Mutations in a minibinder against polyketide cyclase

Target, polyketide cyclase: MSDIKEIANSFFEDCEVGKGWEVCKNYCLEDASFSSHAAPLLKTSTIEGYADWMQGVCSILPDCSYEIKSVTVDEDSKQVSFFAVFSGTHTEEGGPVPPTGLKGSVDYVYALEFSEDKIKHLTKIWNPHYFNKQIGWE

Starting minibinder: SEFEREVRGLSLEGQRERAREILRDFRAAFREFYIYSYNNPLGGDDEEWERLSQEMKRAVRLENQAARLAQ

Predicted structure:
Amino acid sequence: MSDIKEIANSFFEDCEVGKGWEVCKNYCLEDASFSSHAAPLLKTSTIEGYADWMQGVCSILPDCSYEIKSVTVDEDSKQVSFFAVFSGTHTEEGGPVPPTGLKGSVDYVYALEFSEDKIKHLTKIWNPHYFNKQIGWE
Amino acid sequence: SEFEREVRGLSLEGQRERAREILRDFRAAFREFYIYSYNNPLGGDDEEWERLSQEMKRAVRLENQAARLAQ
């Protein structure tokens, strides 16, 4: 039986530095779903769409990085949740304004649901306004 | 693929210029998607969101193809 915590860690590590769906799809059901109430991702409904977006973020913030503060596994429901910090500096073209050179960091929660050894759903929770203000996008 | 044939027909410098162009276009598509999504925090117009989402998807697909050939 696969260790869903190990799979979740691998997905998190690849996706959150912007490796994109091409890499991340190997951990997921083909139609794995996504949800977030954060404005930039409100209508994004698939992990593919989220991974594409995250690839864009890290293309513009090429020093993007994360710090995992805790990982919680619910074995009965096959869920793995992360409490983490995302950081990046706006040094490349492609943001809503020219490169600002400013660095930001934001706490976030990242909940993965599994079907067997494949991810079937990701929920991401954070405050995009807080991060954007730090990097000069607001 | 037709893209692969195009790229392999270019000089090394041509391949580098094509890769820079593709990355620029991906970033432009991301910017339009991001600005729209952020300015419409309750969802906005479904047709416009779908258009921007599909443009970003096309751009990322090409970026991934270019990245594979560079390896």

All structures here were computed rather than measured, so every effect on binding should be read as a prediction.

1. The first mutant changed the binder's second helix, with L to A at position 23 and F to L at position 30. L23 had only grazed target S59, while F30 had rested against target W53, G56, V57 and I60. The mutant was predicted to underperform the starting design, which remained the working design. A23 made no steady contact, and L30 kept target G56 and I60 and reached G94, but left W53 and V57. Binder F26 also lost its packing on target Q55 and G56, and binder R27 traded a hydrogen bond to S59 for one to the E93 backbone. This disturbance of the neighbors may have mattered, though neither mutation could be blamed alone.

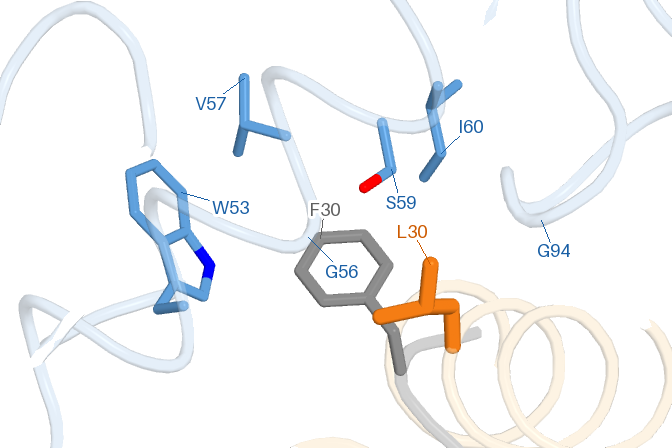
F to L at position 30, with the old side chain in gray, the new one in orange and target residues, including W53, G56, V57 and I60, in blue. Here and below, any dashes link polar atoms that lie close in one sampled model; the text counts only contacts that most of the models share.

2. The next mutations were R to L at position 27 and F to Y at position 33. R27 had hydrogen-bonded to target S59, packed against E92 and E93, and formed a salt bridge with E92; F33 had lain against target W53. Our calculations indicated that the pair strongly disfavored complex formation. L27 only brushed the surrounding surface, whereas Y33 kept W53 and added a hydrogen bond to target T44. Position 27 seemed the likelier cause, since leucine offers neither a charge nor a side-chain hydrogen bond donor.

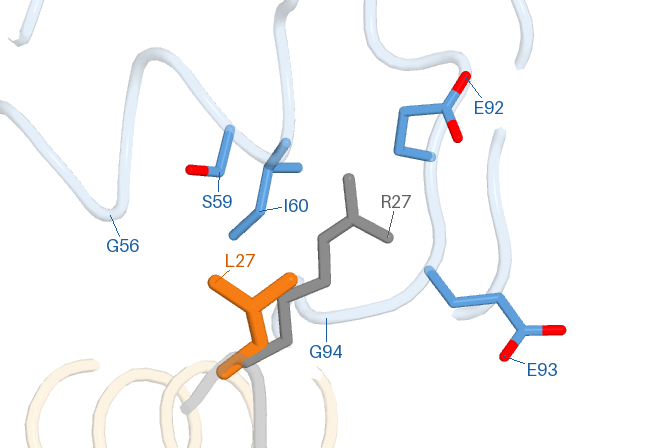
R to L at position 27, beside target S59, E92 and E93.

3. This mutant carried only R to I at position 27, replacing the arginine that had linked target S59 and E92. There was reason to expect that the mutation made binding much weaker. I27 packed against target S59 and G94, but the hydrogen bonds and salt bridge were gone. With nothing else mutated, the loss belonged to this position, and it suggested that nonpolar packing could not replace a long, positive side chain beside an acidic loop.

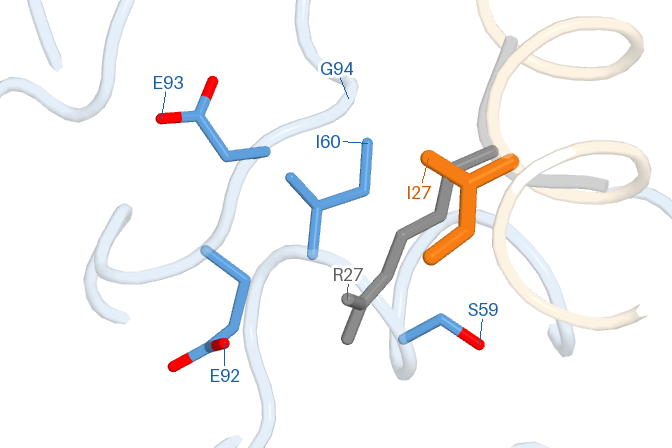
R to I at position 27, beside target S59, E92, E93 and G94.

4. L to M at position 23 was paired with F to K at position 30. L23 had lain at the edge of target S59, and F30 on the patch formed by W53, G56, V57 and I60. Engineered into the working design, these mutations were predicted to loosen binding greatly. The mutant could not be placed reliably on the target, so its contacts were unknown. Burying a lysine charge against a largely nonpolar patch would be costly, which offered a plausible explanation without excluding a role for M23.

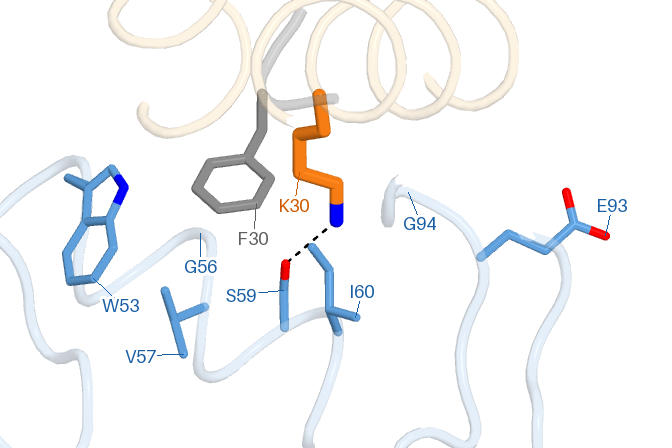
F to K at position 30, beside target W53, G56, V57 and I60.

5. Two adjacent aromatic residues changed, F to Y at position 33 and Y to A at position 34. F33 had touched target W53, while Y34 had packed against target P40 and W137 and hydrogen-bonded to N132. The mutant was predicted to roughly match the working design and was not kept. Y33 retained W53 and hydrogen-bonded to target T44 and the P40 backbone. A34 only skimmed target P96, but binder Y38 left E138, settled against P96 and took over the hydrogen bond to N132. These gains may have offset the missing ring.

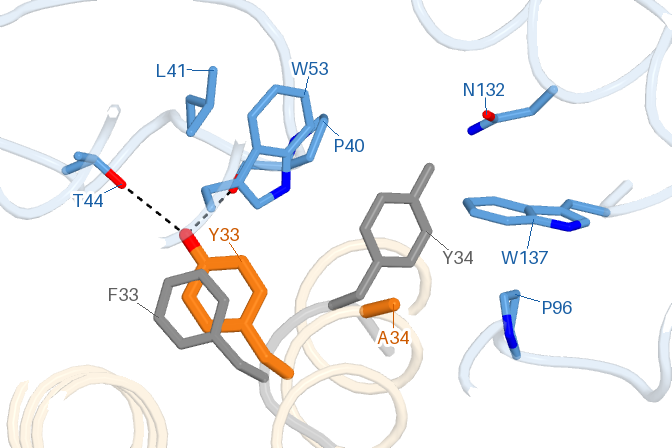
F to Y at position 33 and Y to A at position 34, among target P40, T44, W53, P96, N132 and W137.

6. In the binder's third helix, the mutations were W to F at position 49 and R to E at position 68. W49 had covered target K43 and T44, and R68 had formed a salt bridge with target E22. Our calculations indicated that the pair was about neutral toward complex formation, and the working design stood. F49 held only K43, and E68 had no steady partner. A smaller ring evidently sufficed, and the salt bridge near the helix end may have contributed little, as is common for exposed ion pairs.

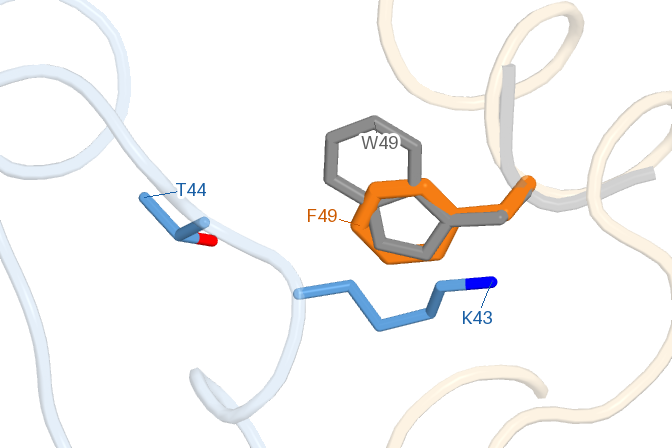
W to F at position 49, beside target K43 and T44.

7. This mutant combined R to E at position 31 with N to Q at position 64. R31 had lain along target G94 and G95, while N64 had touched target E22 and hydrogen-bonded to Q55. There was reason to expect much weaker binding. No dependable bound arrangement emerged. E31 could have been repelled by nearby target E92 and E93, or the longer Q64 could have fitted poorly against Q55, but the two possibilities were not separated.

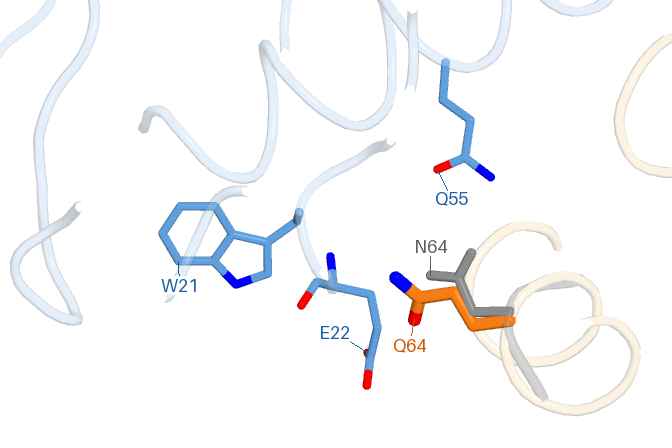
N to Q at position 64, laid onto the earlier design's pose beside target W21, E22 and Q55.

8. F to L at position 26 accompanied R to Y at position 27. F26 had packed against target Q55 and G56, next to the bonds from R27 to target S59 and E92. Engineered into the working design, the pair was predicted to loosen binding severely. The model left the binder's placement uncertain. Tyrosine can donate a hydrogen bond but cannot form the salt bridge, so losing the arginine may have been enough, whatever L26 contributed.

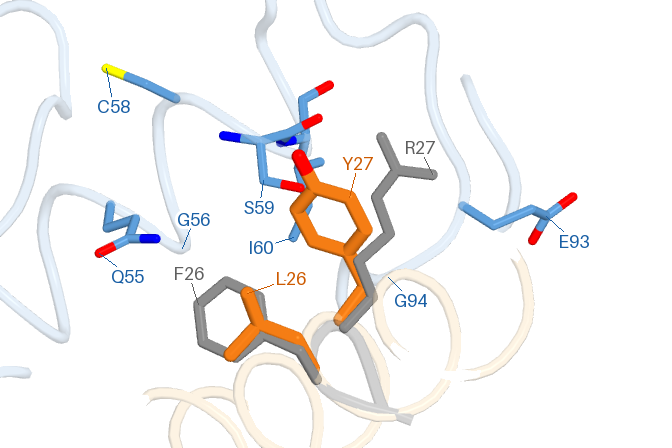
R to Y at position 27 and F to L at position 26, laid onto the earlier design's pose near target Q55, G56, S59 and E93.

9. The mutations were I to Q at position 35 and M to Q at position 56. I35 had rested on target P96, and M56 on target W53. The mutant was predicted to fall far short of the working design. It had no trustworthy pose to inspect. Both mutations put a polar amide where a nonpolar side chain had met a ring, which probably made burial less favorable, although their separate effects were unknown.

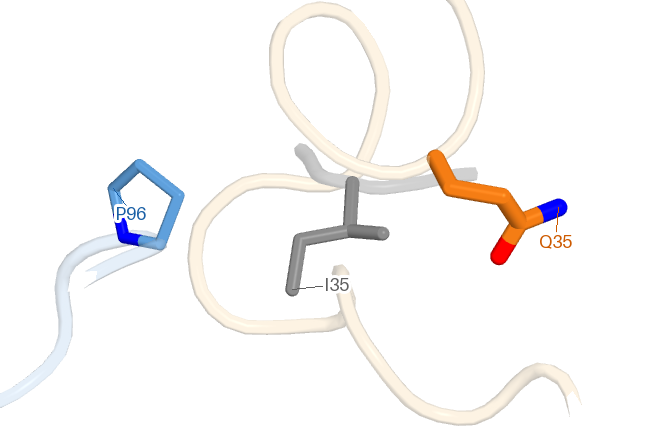
I to Q at position 35, beside target P96.

10. R to Y at position 27 returned, now with F to L at position 33. The original residues had engaged target S59, E92 and E93, and target W53, respectively. Our calculations indicated that the combination heavily disfavored complex formation. Again no binding mode could be assigned with confidence. Since every replacement of R27 had fared badly, the result said little about whether leucine could serve at position 33.

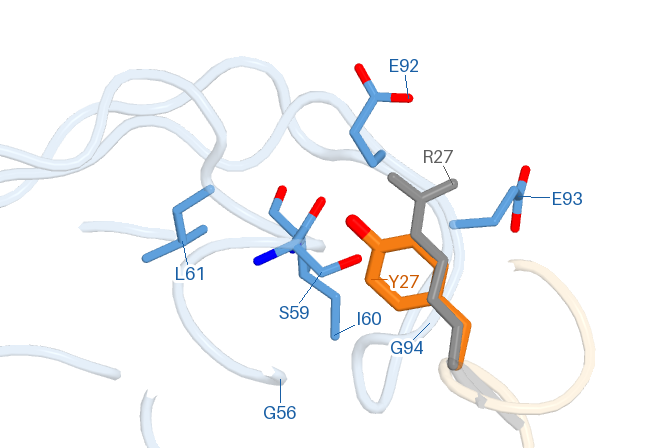
R to Y at position 27, laid onto the earlier design's pose beside target S59, E92 and E93.

11. A single mutation, F to T at position 30, replaced the ring that had contacted target W53, G56, V57 and I60. There was reason to expect binding that was neither appreciably stronger nor weaker, and the mutation was not kept. T30 hydrogen-bonded to the target G94 backbone. Binder R27 gained packing on G94, and binder Y34 reached target I60 while giving up its hydrogen bond to N132. The new bond and the neighbors' adjustments apparently compensated, so the earlier losses with leucine and lysine could not be put down simply to a missing ring.

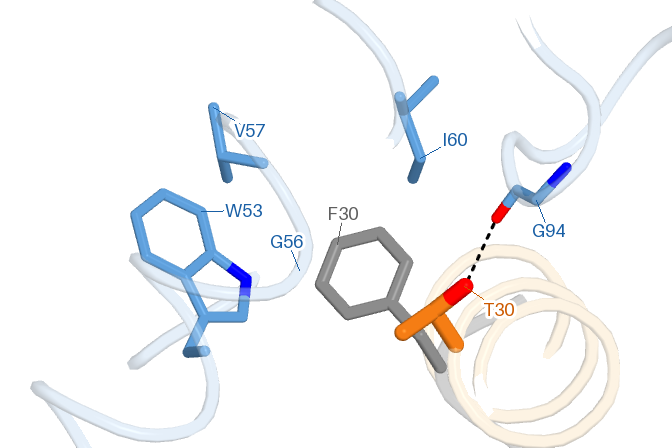
F to T at position 30, among target W53, G56, V57, I60 and G94.

12. This mutant joined R to G at position 27 with N to Q at position 64. R27 had bonded to target S59 and E92, and N64 to target Q55. Engineered into the working design, the mutations were predicted to loosen binding sharply. The complex was too uncertain to yield contacts. Glycine removed the arginine's entire side chain and also tends to destabilize helices, so the effect of Q64 remained unresolved.

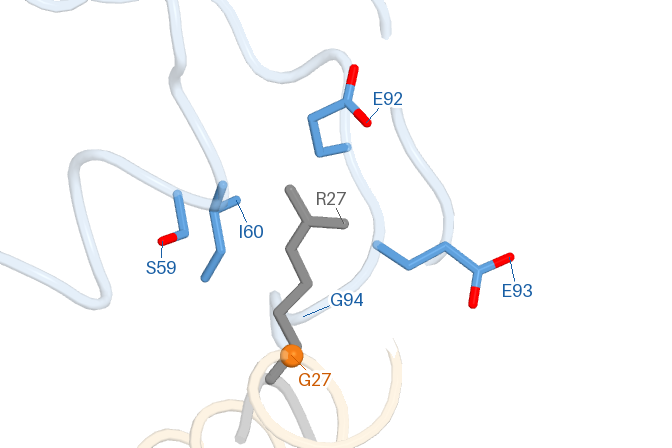
R to G at position 27, beside target S59, E92 and E93.

13. The mutations were F to Y at position 26 and Y to W at position 34. F26 had touched target Q55 and G56, and Y34 had contacted target P40, N132 and W137. The mutant was predicted to underperform the working design. Y26 hydrogen-bonded to the backbone of target D52 and G56 but stopped packing on Q55. W34 lay against target P96 and W137, without the P40 contact or the N132 bond. Binder Y38 did not take over that bond, as it had with A34. The larger side chains may have fitted less well, but the contacts did not settle the cause.

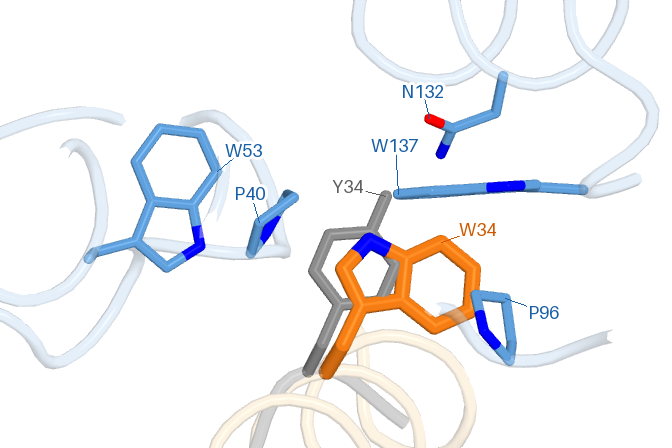
Y to W at position 34, among target P40, P96, N132 and W137.

14. F to H at position 33 was combined with K to S at position 57. F33 had packed against target W53, while K57 had only brushed target E48 and D52. Our calculations indicated that the pair was roughly neutral toward complex formation, and it was not adopted. H33 lightly touched target P40 and W53, and S57 stayed at the fringe of the same acidic residues. Binder V60 gained contact with target Q55, and binder R68 lost its salt bridge to E22. Close packing at position 33 thus appeared dispensable in this setting.

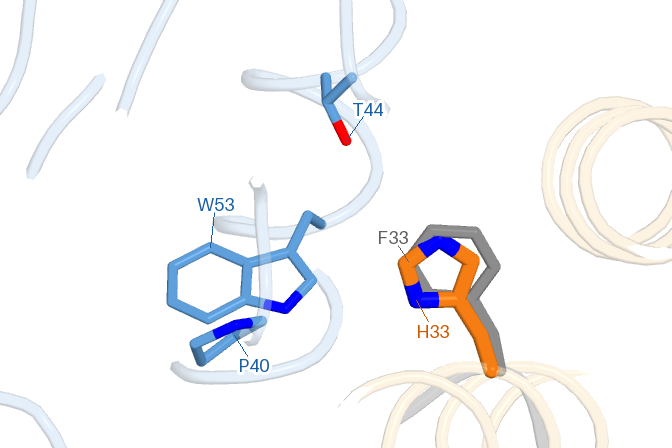
F to H at position 33, beside target P40, T44 and W53.

15. This mutant carried P to A at position 41, in the loop between the binder's second and third helices. P41 had made only glancing contact with target A39 and L42. There was reason to expect that the mutation made binding much stronger, and the mutant became the working design. A41 packed against both residues, and binder Y38 gained contacts with target A39, P40 and P128. Proline restricts the backbone, so its removal probably let the loop and the adjoining helix end settle closer to the target.

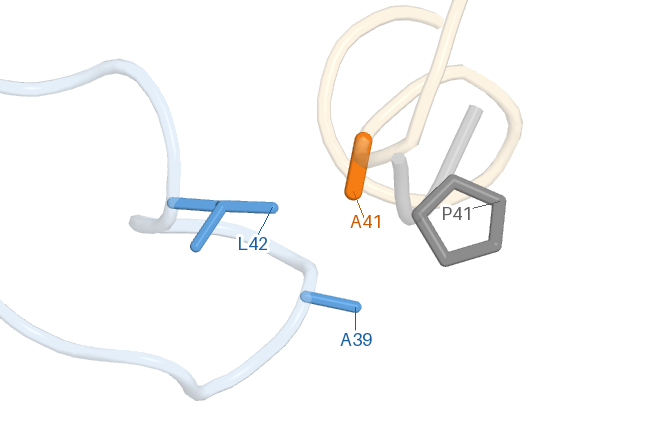
P to A at position 41, beside target A39 and L42.

16. With A41 in place, the mutations were L to N at position 23 and G to W at position 44. L23 had grazed target S59, and G44 had grazed target K43. Engineered into the working design, the pair was predicted to loosen binding greatly. N23 made no steady contact, while W44 packed against target L42 and K43. Binder R27 gained a hydrogen bond to the E93 backbone, but lost one to S59 and its packing on E92 and E93. A similar shift had accompanied A23, hinting that L23 helped position the arginine. Replacing a flexible glycine may also have strained the loop.

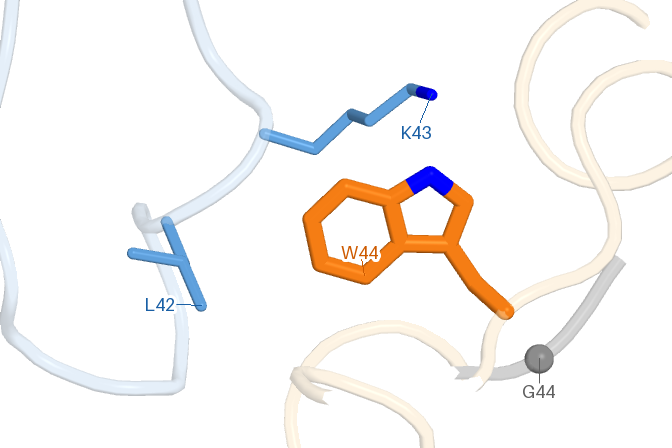
G to W at position 44, beside target L42 and K43.

17. A to G at position 41 was paired with S to R at position 53. A41 had packed against target A39 and L42, and binder S53 had no steady target contact. The mutant was predicted to outperform the working design and replaced it, carrying both mutations forward. G41 only skimmed target L42 and K43, and R53 found no steady partner, so their direct contacts did not explain the gain. Greater loop freedom or added positive charge near an acidic surface could have helped, but neither was tested alone.

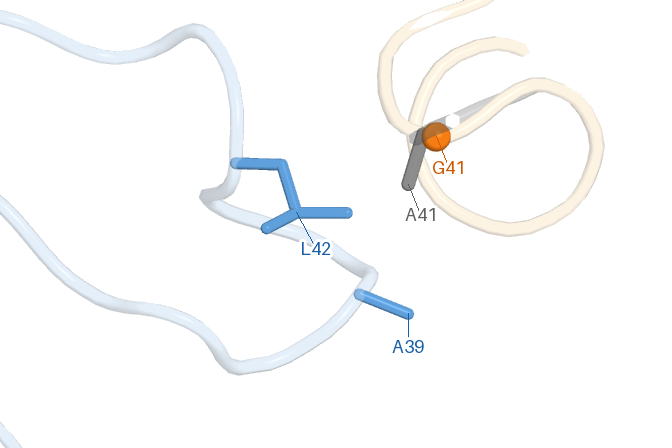
A to G at position 41, beside target A39 and L42.

18. The next mutations, in the third helix, were Q to E at position 54 and R to E at position 58. Neither original residue had steadily touched the target. Our calculations indicated that the pair strongly disfavored complex formation. No reliable pose was obtained. The mutations made this helix more negative near target E48 and D52, so longer-range repulsion was a possible cause, as was a disturbance of the binder's own fold.

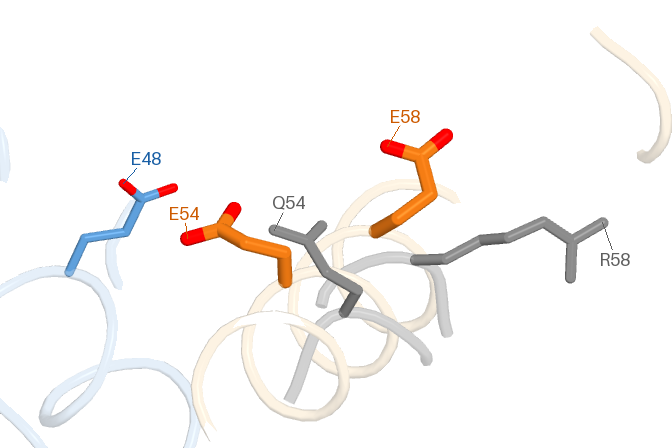
Q to E at position 54 and R to E at position 58, laid onto the earlier design's pose near target E48.

19. This mutant had R to S at position 27 and W to E at position 49. R27 had bonded to target S59 and E92, and W49 had lain across target K43 and T44. There was reason to expect far weaker binding, and the working design was retained. The binder's position on the target could not be resolved. Serine was presumably too short, and lacked the charge, to stand in for arginine. E49 might have paired with K43, but any such benefit did not rescue the mutant.

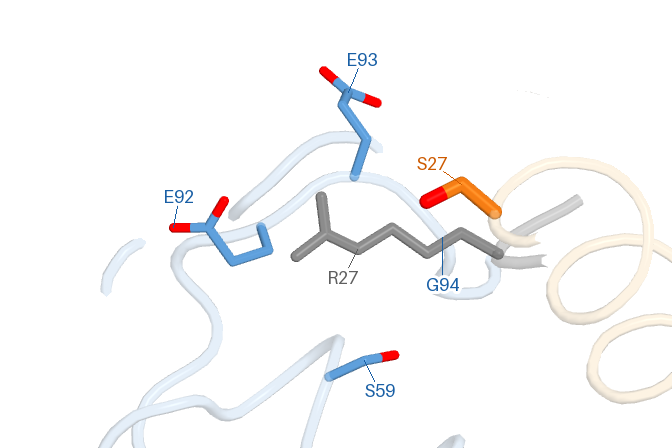
R to S at position 27, beside target S59, E92 and E93.

The best design overall was mutant 17, which differed from the start by P to G at position 41 and S to R at position 53. It had a confidently modeled interface and was predicted to bind far better than the starting design.

Final minibinder: SEFEREVRGLSLEGQRERAREILRDFRAAFREFYIYSYNNGLGGDDEEWERLRQEMKRAVRLENQAARLAQ

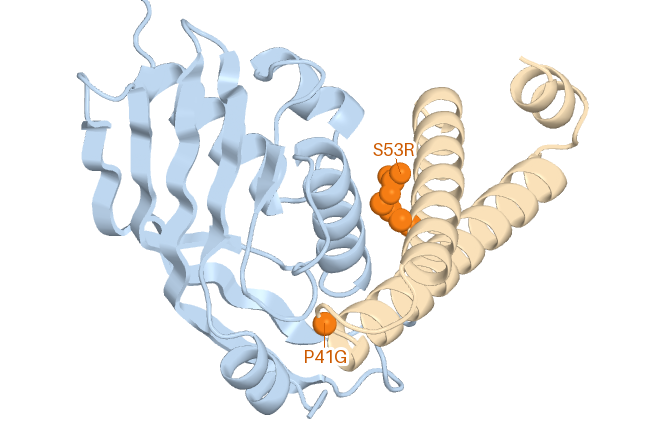
The final complex, with the target in pale blue, the binder in pale orange and the side chains that differ from the start as orange spheres.

The predictions most consistently favored arginine at binder position 27, reaching target S59 and E92. Every mutant lacking it fared much worse, although only isoleucine was tested alone. They also favored a small residue, alanine or glycine, over proline at position 41. In the final model, binder Y38 packed against target A39, P40 and P128 and hydrogen-bonded to H129 and E138, while the backbone of binder G43 bonded to target K43.

Around these sites, the favored design kept aromatic or nonpolar side chains: F26 against target G56, F30 and F33 against W53, Y34 against P40 and W137, I35 against P96, W49 against K43 and T44, and M56 against D52. Some had latitude, since threonine at position 30 was tolerated alone, and tyrosine or histidine at 33, alanine at 34 and phenylalanine at 49 were tolerated within pairs.

The predictions also favored a positive third helix, with binder K57 pairing with target E48, and R61 with E48 and D52. On the less certain evidence of paired mutations, they argued against acids at binder positions 31, 54 and 58, lysine at 30, glutamine at 35, 56 and 64, tryptophan at 44, enlarging both 26 and 34, and replacing L23.